The target was a DUF7691 domain-containing protein from Chryseobacterium, possibly a single domain of the full protein.

Target sequence: MGYSTQVILTDARKIKAIYGSKNLDYLNSLRYDEYEEYIVFLENRFDVSTGELSVKKLLENILNGDTGSQYTYLILQGQEKWARSALGTVYGYLFMDICYEFGKQINRNDDNWPMLPAHLDEIVTEYKAFFPIPFSDDWPHIFCVERHELDHYEKVFRDAILDRYPHEEDLIKDVDFIFGEARKSNLDLCFVNY

The starting design was a helical minibinder of 92 residues: GRIKLFLKYFGILIENFLKNFGRELKYLIRKSFEEGKSFEEIFEEIKKLFEKFFKHFLRKLEILIFLFNRFDLDENDENSIKKVDFMLFGKR

Backbone model:
Amino acid sequence: MGYSTQVILTDARKIKAIYGSKNLDYLNSLRYDEYEEYIVFLENRFDVSTGELSVKKLLENILNGDTGSQYTYLILQGQEKWARSALGTVYGYLFMDICYEFGKQINRNDDNWPMLPAHLDEIVTEYKAFFPIPFSDDWPHIFCVERHELDHYEKVFRDAILDRYPHEEDLIKDVDFIFGEARKSNLDLCFVNY
Amino acid sequence: GRIKLFLKYFGILIENFLKNFGRELKYLIRKSFEEGKSFEEIFEEIKKLFEKFFKHFLRKLEILIFLFNRFDLDENDENSIKKVDFMLFGKR
Repeated sequence: MGYSTQVILTDARKIKAIYGSKNLDYLNSLRYDEYEEYIVFLENRFDVSTGELSVKKLLENILNGDTGSQYTYLILQGQEKWARSALGTVYGYLFMDICYEFGKQINRNDDNWPMLPAHLDEIVTEYKAFFPIPFSDDWPHIFCVERHELDHYEKVFRDAILDRYPHEEDLIKDVDFIFGEARKSNLDLCFVNY
Repeated sequence: GRIKLFLKYFGILIENFLKNFGRELKYLIRKSFEEGKSFEEIFEEIKKLFEKFFKHFLRKLEILIFLFNRFDLDENDENSIKKVDFMLFGKR
């Protein structure tokens, strides 16, 4: 459940190619020092210190095509709260950053305010990424739309917004803009709900 | 300075809370009248809705406080703004 929605116009094919690629040079190309401090925050928040959580390790898991084994191991070791929140959250940040490497945030307005309502999960209930990542009990919530799905999800978003927010004309303009940009660019979408 | 940057983001968090809660409250009230719910039922649902959004506000505030305790953030520092924007809102 998020506080705002960011929309990233990106290339799903390039992102899928990262998963299981074993391209360790990619590990060195990302800037992820912010995440190390957030891991400290998460460890303090959940009163745990595994010593095994690092951005490099999680990115290695992505590059090796195995984001599930460490998650499952932690659950079996009784670290479920931490796994379902901390691990999922950091994977979400990594996934989002990967989407930014092959794309950009789009916004209909010149201001920096996010598009769409804060409760994206009232429109789409799935947690859906371009490659497998563990579900987070916290944020970010991720919902991706590939270009062949654009017609379907544009209707889903439009119908839900018209039903739920009939007086919010700007939300319909947001939907039109978002799906229009994806069609014009022949690209894909990542919705990130913070 | 440092204090101005904190108050800027705190204000953004408050504004987002009020806007999003208000938007969902309008929907909740409309649906409740359409379904013929009692005033007691509506009040309980409003309370749950408020608690949901307030919990998220507090969570974001925790992150904001963490960032300000961990880093020497300043309103005139472009990197400070980028860091807070990314960690709070996923914005690059």

The site on the target spanned the N-terminal segment around Y3, a loop and helix region around Y165, and an aromatic surface including Y35, Y38, Y93 and W139, with acidic residues nearby. All structures and binding effects described here were computed, and none was measured in an experiment. Each mutant of the binder was compared with the working design, the best one up to that point.

Y27D+F53Y+F89V was predicted to bind far more weakly. Originally, Y27 had rested against target R164 and F53 against target H119, while F89 made a backbone hydrogen bond to target Q6. The mutant could not be placed reliably on the target, leaving the cause unresolved.

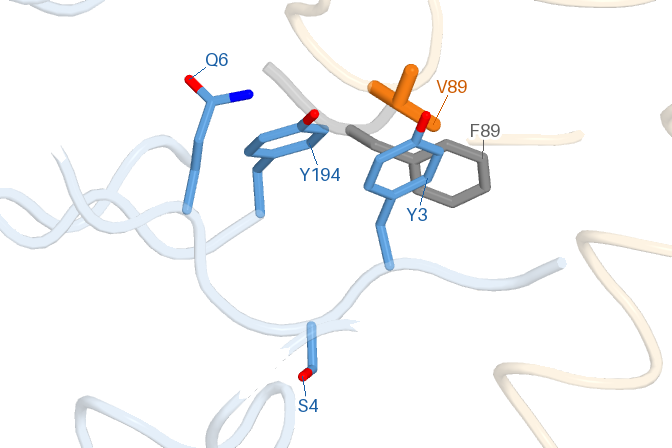
F89V near target Y3, S4, Q6 and Y194, with the old side chain in gray, the new one in orange and target residues in blue. In every panel, a dashed line is a polar contact in that particular model; the text follows the consensus of the predictions, so the two can differ.

F57W+R70M left computed binding about the same. Tryptophan packed against target Y3, which phenylalanine had only grazed, while methionine gave up the salt bridge to target E37. The effects may have cancelled, or both may have been small. Neither replacement was kept.

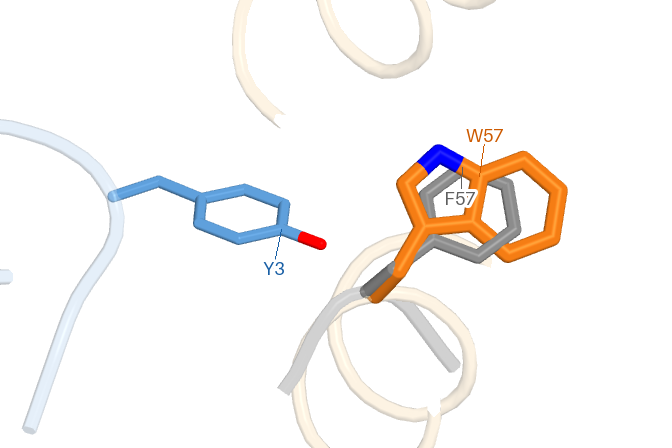
F57W beside target Y3.

With R23E+Y27I+K83P, predicted affinity fell sharply. No reliable pose emerged, so any explanation is tentative. R23 had paired with target E168, which a glutamate might repel, and proline could have disrupted the binder's third helix. The contact of Y27 with target R164 was also at stake.

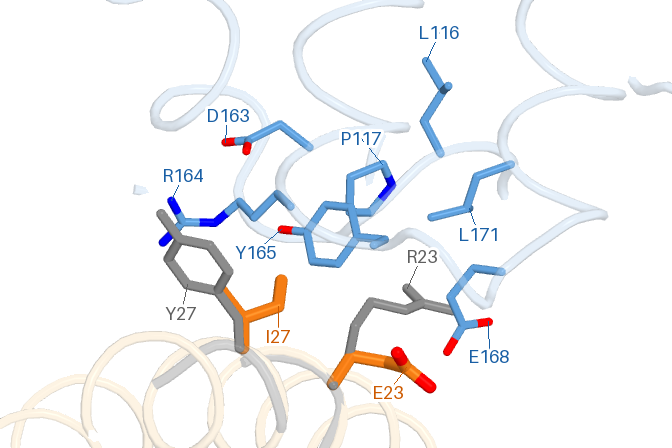
R23E and Y27I laid onto the earlier design's pose, near target P117, R164, Y165, E168 and L171.

I12K+K91R was predicted to bind about as well as the starting design. Position 12 remained at the fringe of target Y3. R91 reached further than lysine, packing against target Q6, Q105 and N112 and hydrogen bonding to the N112 backbone. These added contacts brought no clear benefit, and the mutant was set aside.

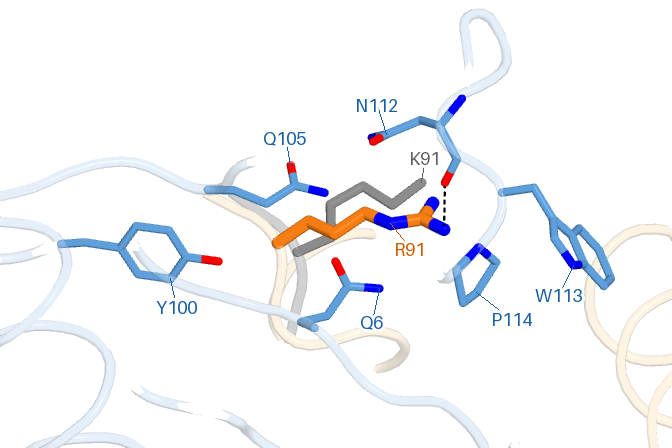
K91R with target Q6, Y100, Q105 and N112.

R23W+I63M was predicted to bind more tightly and became the working design. W23 retained arginine's packing on target Y165 and L171, added P117, and exchanged the E168 salt bridge for a hydrogen bond. An indole plausibly suited this largely nonpolar patch with an acidic neighbor. M63 kept target Y38 and W139 but lost F41. Neither replacement was tested alone.

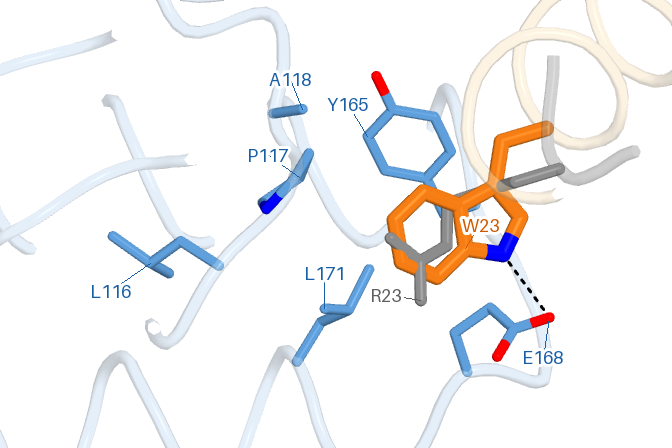
R23W among target P117, A118, Y165, E168 and L171.

Adding F17Y+F89L made little difference to predicted affinity, and the pair was not retained. Y17 lay against target Y3 as phenylalanine had. L89 lost contact with target W113 but preserved the backbone hydrogen bond to target Q6, suggesting that the ring at this position was dispensable.

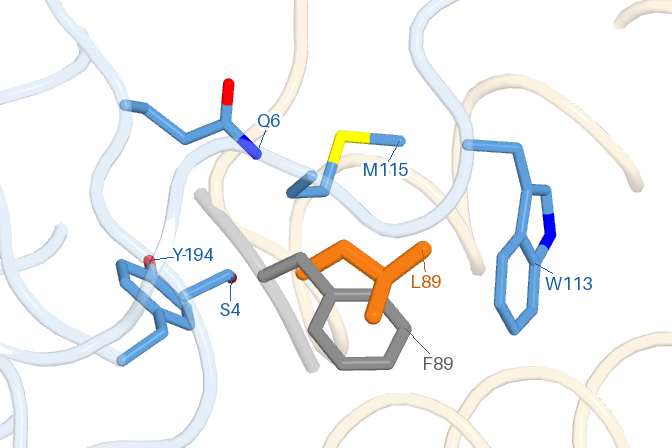
F89L with target S4, Q6, W113 and Y194.

E24S+K60M was predicted to destabilize the complex greatly. E24 had formed a salt bridge with target R164 and a hydrogen bond with Y165. Serine lost both, although it replaced a close approach of like charges at target E122 with a hydrogen bond. M60 lost lysine's packing on target Y3, W139 and Y194. Either replacement could have been responsible.

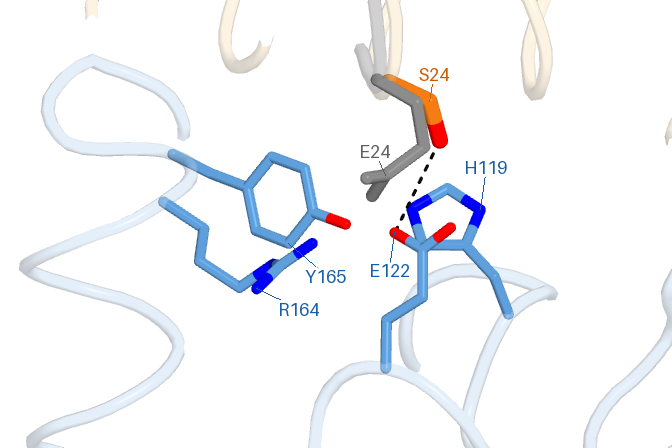
E24S with target H119, E122, R164 and Y165.

For F66V+G90Y, computed binding went down steeply. F66 had covered target E37, Y38 and F41, whereas the smaller valine reached only F41. Y90 gained packing and hydrogen bonds around target Y35, Y93 and D97, but glycine's backbone bond to target Y100 disappeared. Contacts also shifted elsewhere, so accommodating the tyrosine may have disturbed the wider fit.

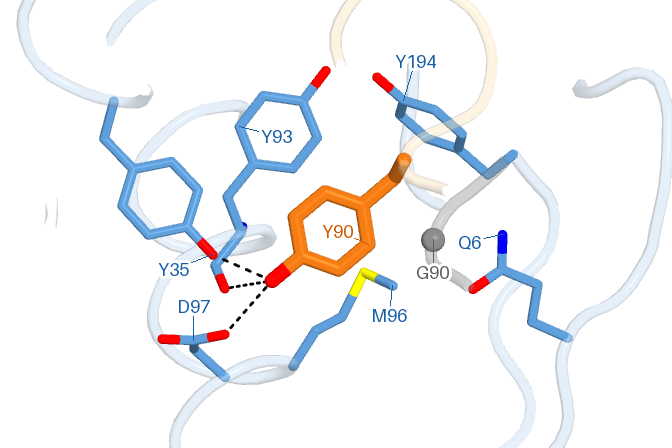
G90Y among target Y35, Y93, M96, D97 and Y194.

M63T+R70K+K83R was predicted to bind better and was carried forward, with W23, as the working design. T63 kept the packing on target Y38 and W139 and added a hydrogen bond to Y38, a plausible advantage of a small hydroxyl side chain beside a tyrosine. K70 preserved the salt bridge to target E37, and R83 still only brushed target E34. Binder F86 and M87 also gained backbone hydrogen bonds, to target Y194 and W139 respectively. The individual contributions were not separated.

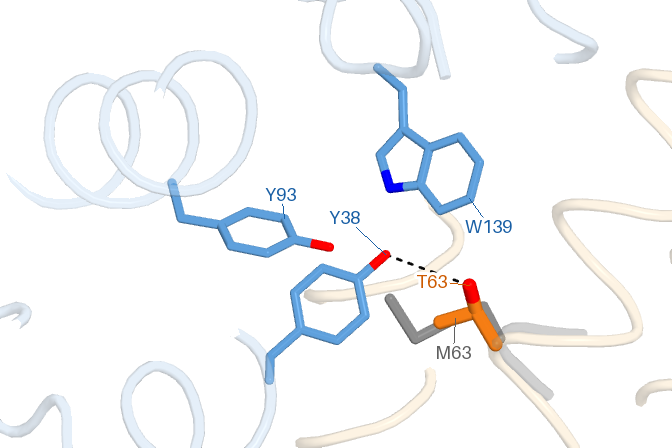
M63T with target Y38, Y93 and W139.

R59K+L88Y+K91D was predicted to bind much worse. K59 kept the salt bridge to target D138 and packing on W139 but no longer lay against R45. D91 lost contact with target N112, and position 88 stayed peripheral. Binder E62 lost its salt bridge to target R45, and binder T63 its hydrogen bond to target Y38, so some of the cost may have been indirect.

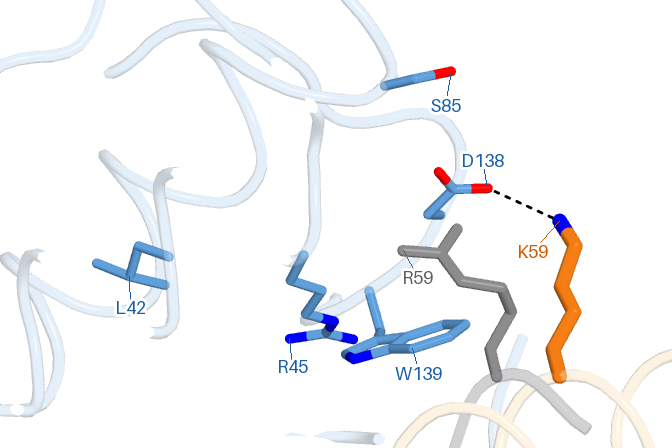
R59K near target R45, D138 and W139.

With R59M+F71M, predicted affinity fell. M59 removed a positive charge from beside target R45 but sacrificed the salt bridge to target D138. M71 did not maintain the ring's contacts with target E34 and E37, and binder T63 again lost its hydrogen bond. These losses apparently outweighed any relief from repulsion.

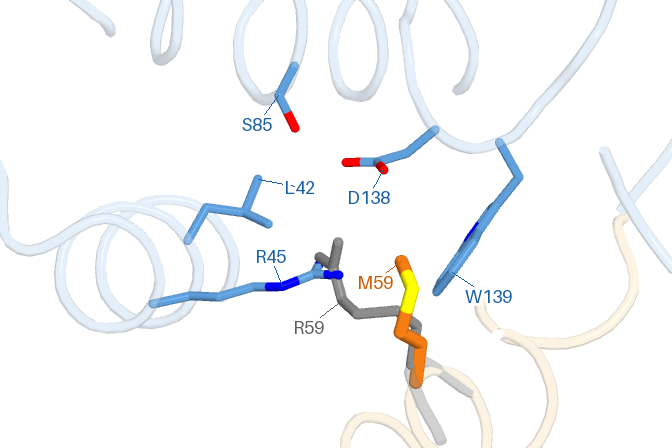
R59M near target R45, D138 and W139.

H56D+F86Y sent computed binding far down. Aspartate lost histidine's hydrogen bond to the backbone of target M1, along with packing on target G2 and W139. Y86 kept the aromatic packing and gained hydrogen bonds to target Y93 and D97, but lost the backbone bond to target Y194. A poorer fit at the target's N-terminus is one explanation, though the cost of burying a hydroxyl cannot be excluded.

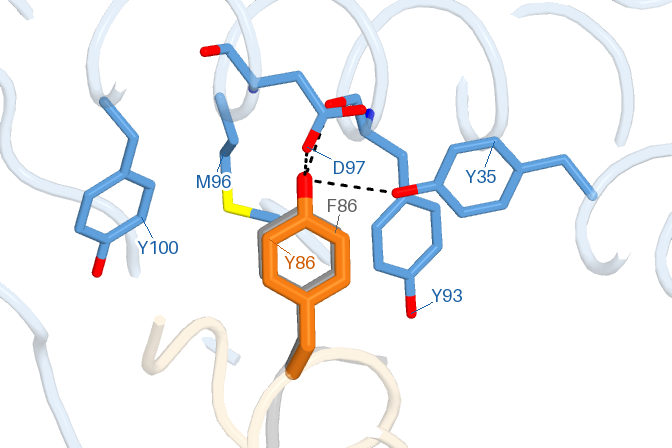
F86Y among target Y35, Y93, M96, D97 and Y100.

R30K+F89N was predicted to bind much more weakly. K30 still bonded to the backbone of target D163, and N89 kept the backbone bond to target Q6 while adding contacts with Y3 and S4. Binder F86 lost its packing on target Y100, but the contacts did not readily explain so large a decline.

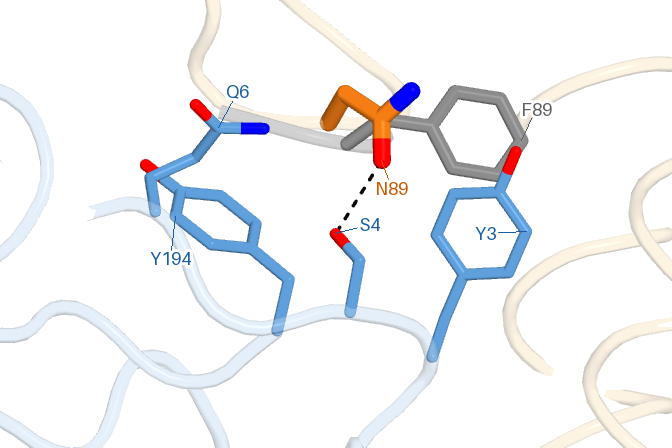
F89N with target Y3, S4, Q6 and Y194.

F53V+K60E+F89H was predicted to destabilize the complex severely. V53 retained packing on target Y3 but lost M1 and H119, and E60 lost hold of target W139. Binder H56 also came away from target M1, suggesting a general loosening around the target's N-terminus. H89 kept its backbone bond to target Q6 and added contact with Y194.

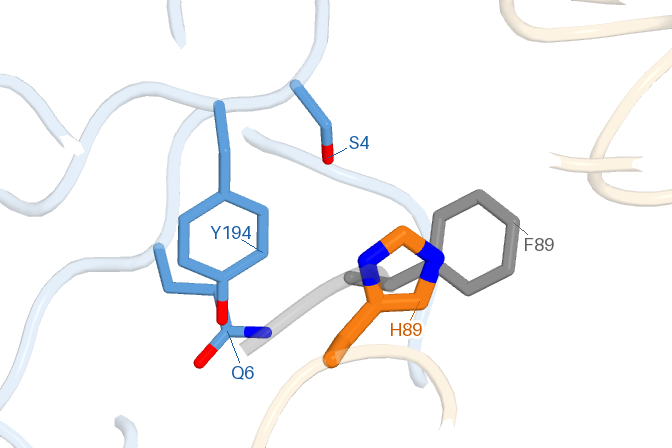
F89H with target S4, Q6 and Y194.

For Y27L+F86R, predicted affinity fell a long way. L27 still lay against target R164 and also reached Y165, although nearby binder W23 and R30 lost their hydrogen bonds. R86 traded all of phenylalanine's packing on target Y35, Y93, M96 and Y100 for a salt bridge to E34. A charged side chain was probably a poor match for that largely aromatic patch.

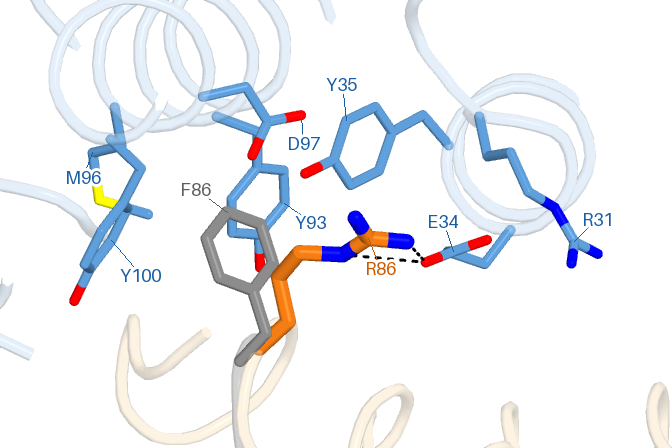
F86R with target E34, Y35, Y93, M96 and Y100.

The best design overall was the one produced by M63T+R70K+K83R. Relative to the start it carried R23W+I63T+R70K+K83R, and it was predicted to bind far more tightly, with a confidently modelled interface.

Final sequence: GRIKLFLKYFGILIENFLKNFGWELKYLIRKSFEEGKSFEEIFEEIKKLFEKFFKHFLRKLETLIFLFNKFDLDENDENSIKRVDFMLFGKR

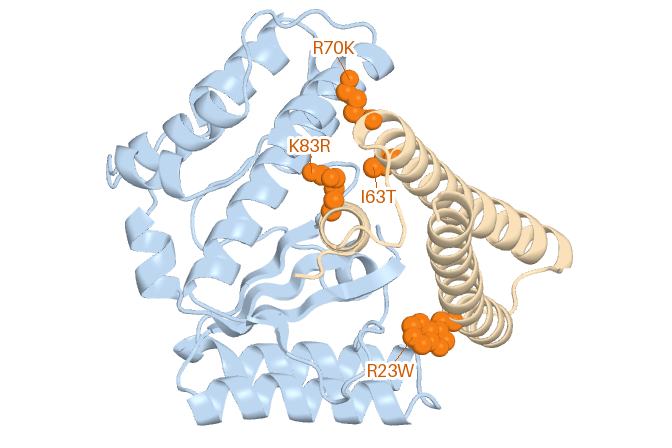
The final complex, with the target in pale blue, the binder in pale orange and side chains that differ from the start as orange spheres.

On the binder's first helix, the predictions favored tryptophan at 23, against target P117, Y165, E168 and L171, and glutamate at 24, bonded to target R164 and Y165. On the second, they favored the rings of F53 and H56 at the target's N-terminus, R59 paired with target D138, K60 against target W139, and a small hydroxyl side chain at 63 beside target Y38. Binder F66 and F71 supplied aromatic cover for the target helix from E34 to F41. On the third helix, the preference was for phenylalanine at 86, against target Y35, Y93, M96 and Y100, and for phenylalanine or leucine at 89, followed by glycine at 90. Binder positions 12, 17, 57 and 70 appeared more tolerant.

The predictions argued against acidic residues at binder positions 23, 27, 56, 60 and 91, smaller side chains at 24, 53 and 66, proline at 83, added polarity at 86 or 89, and bulk at 90. Every mutant lacking Y27 also fared poorly. Because replacements always came in groups, each of these preferences remains an inference. Overall, the predictions favored preserving the existing aromatic packing and backbone hydrogen bonds, since new contacts often failed to make up for their loss.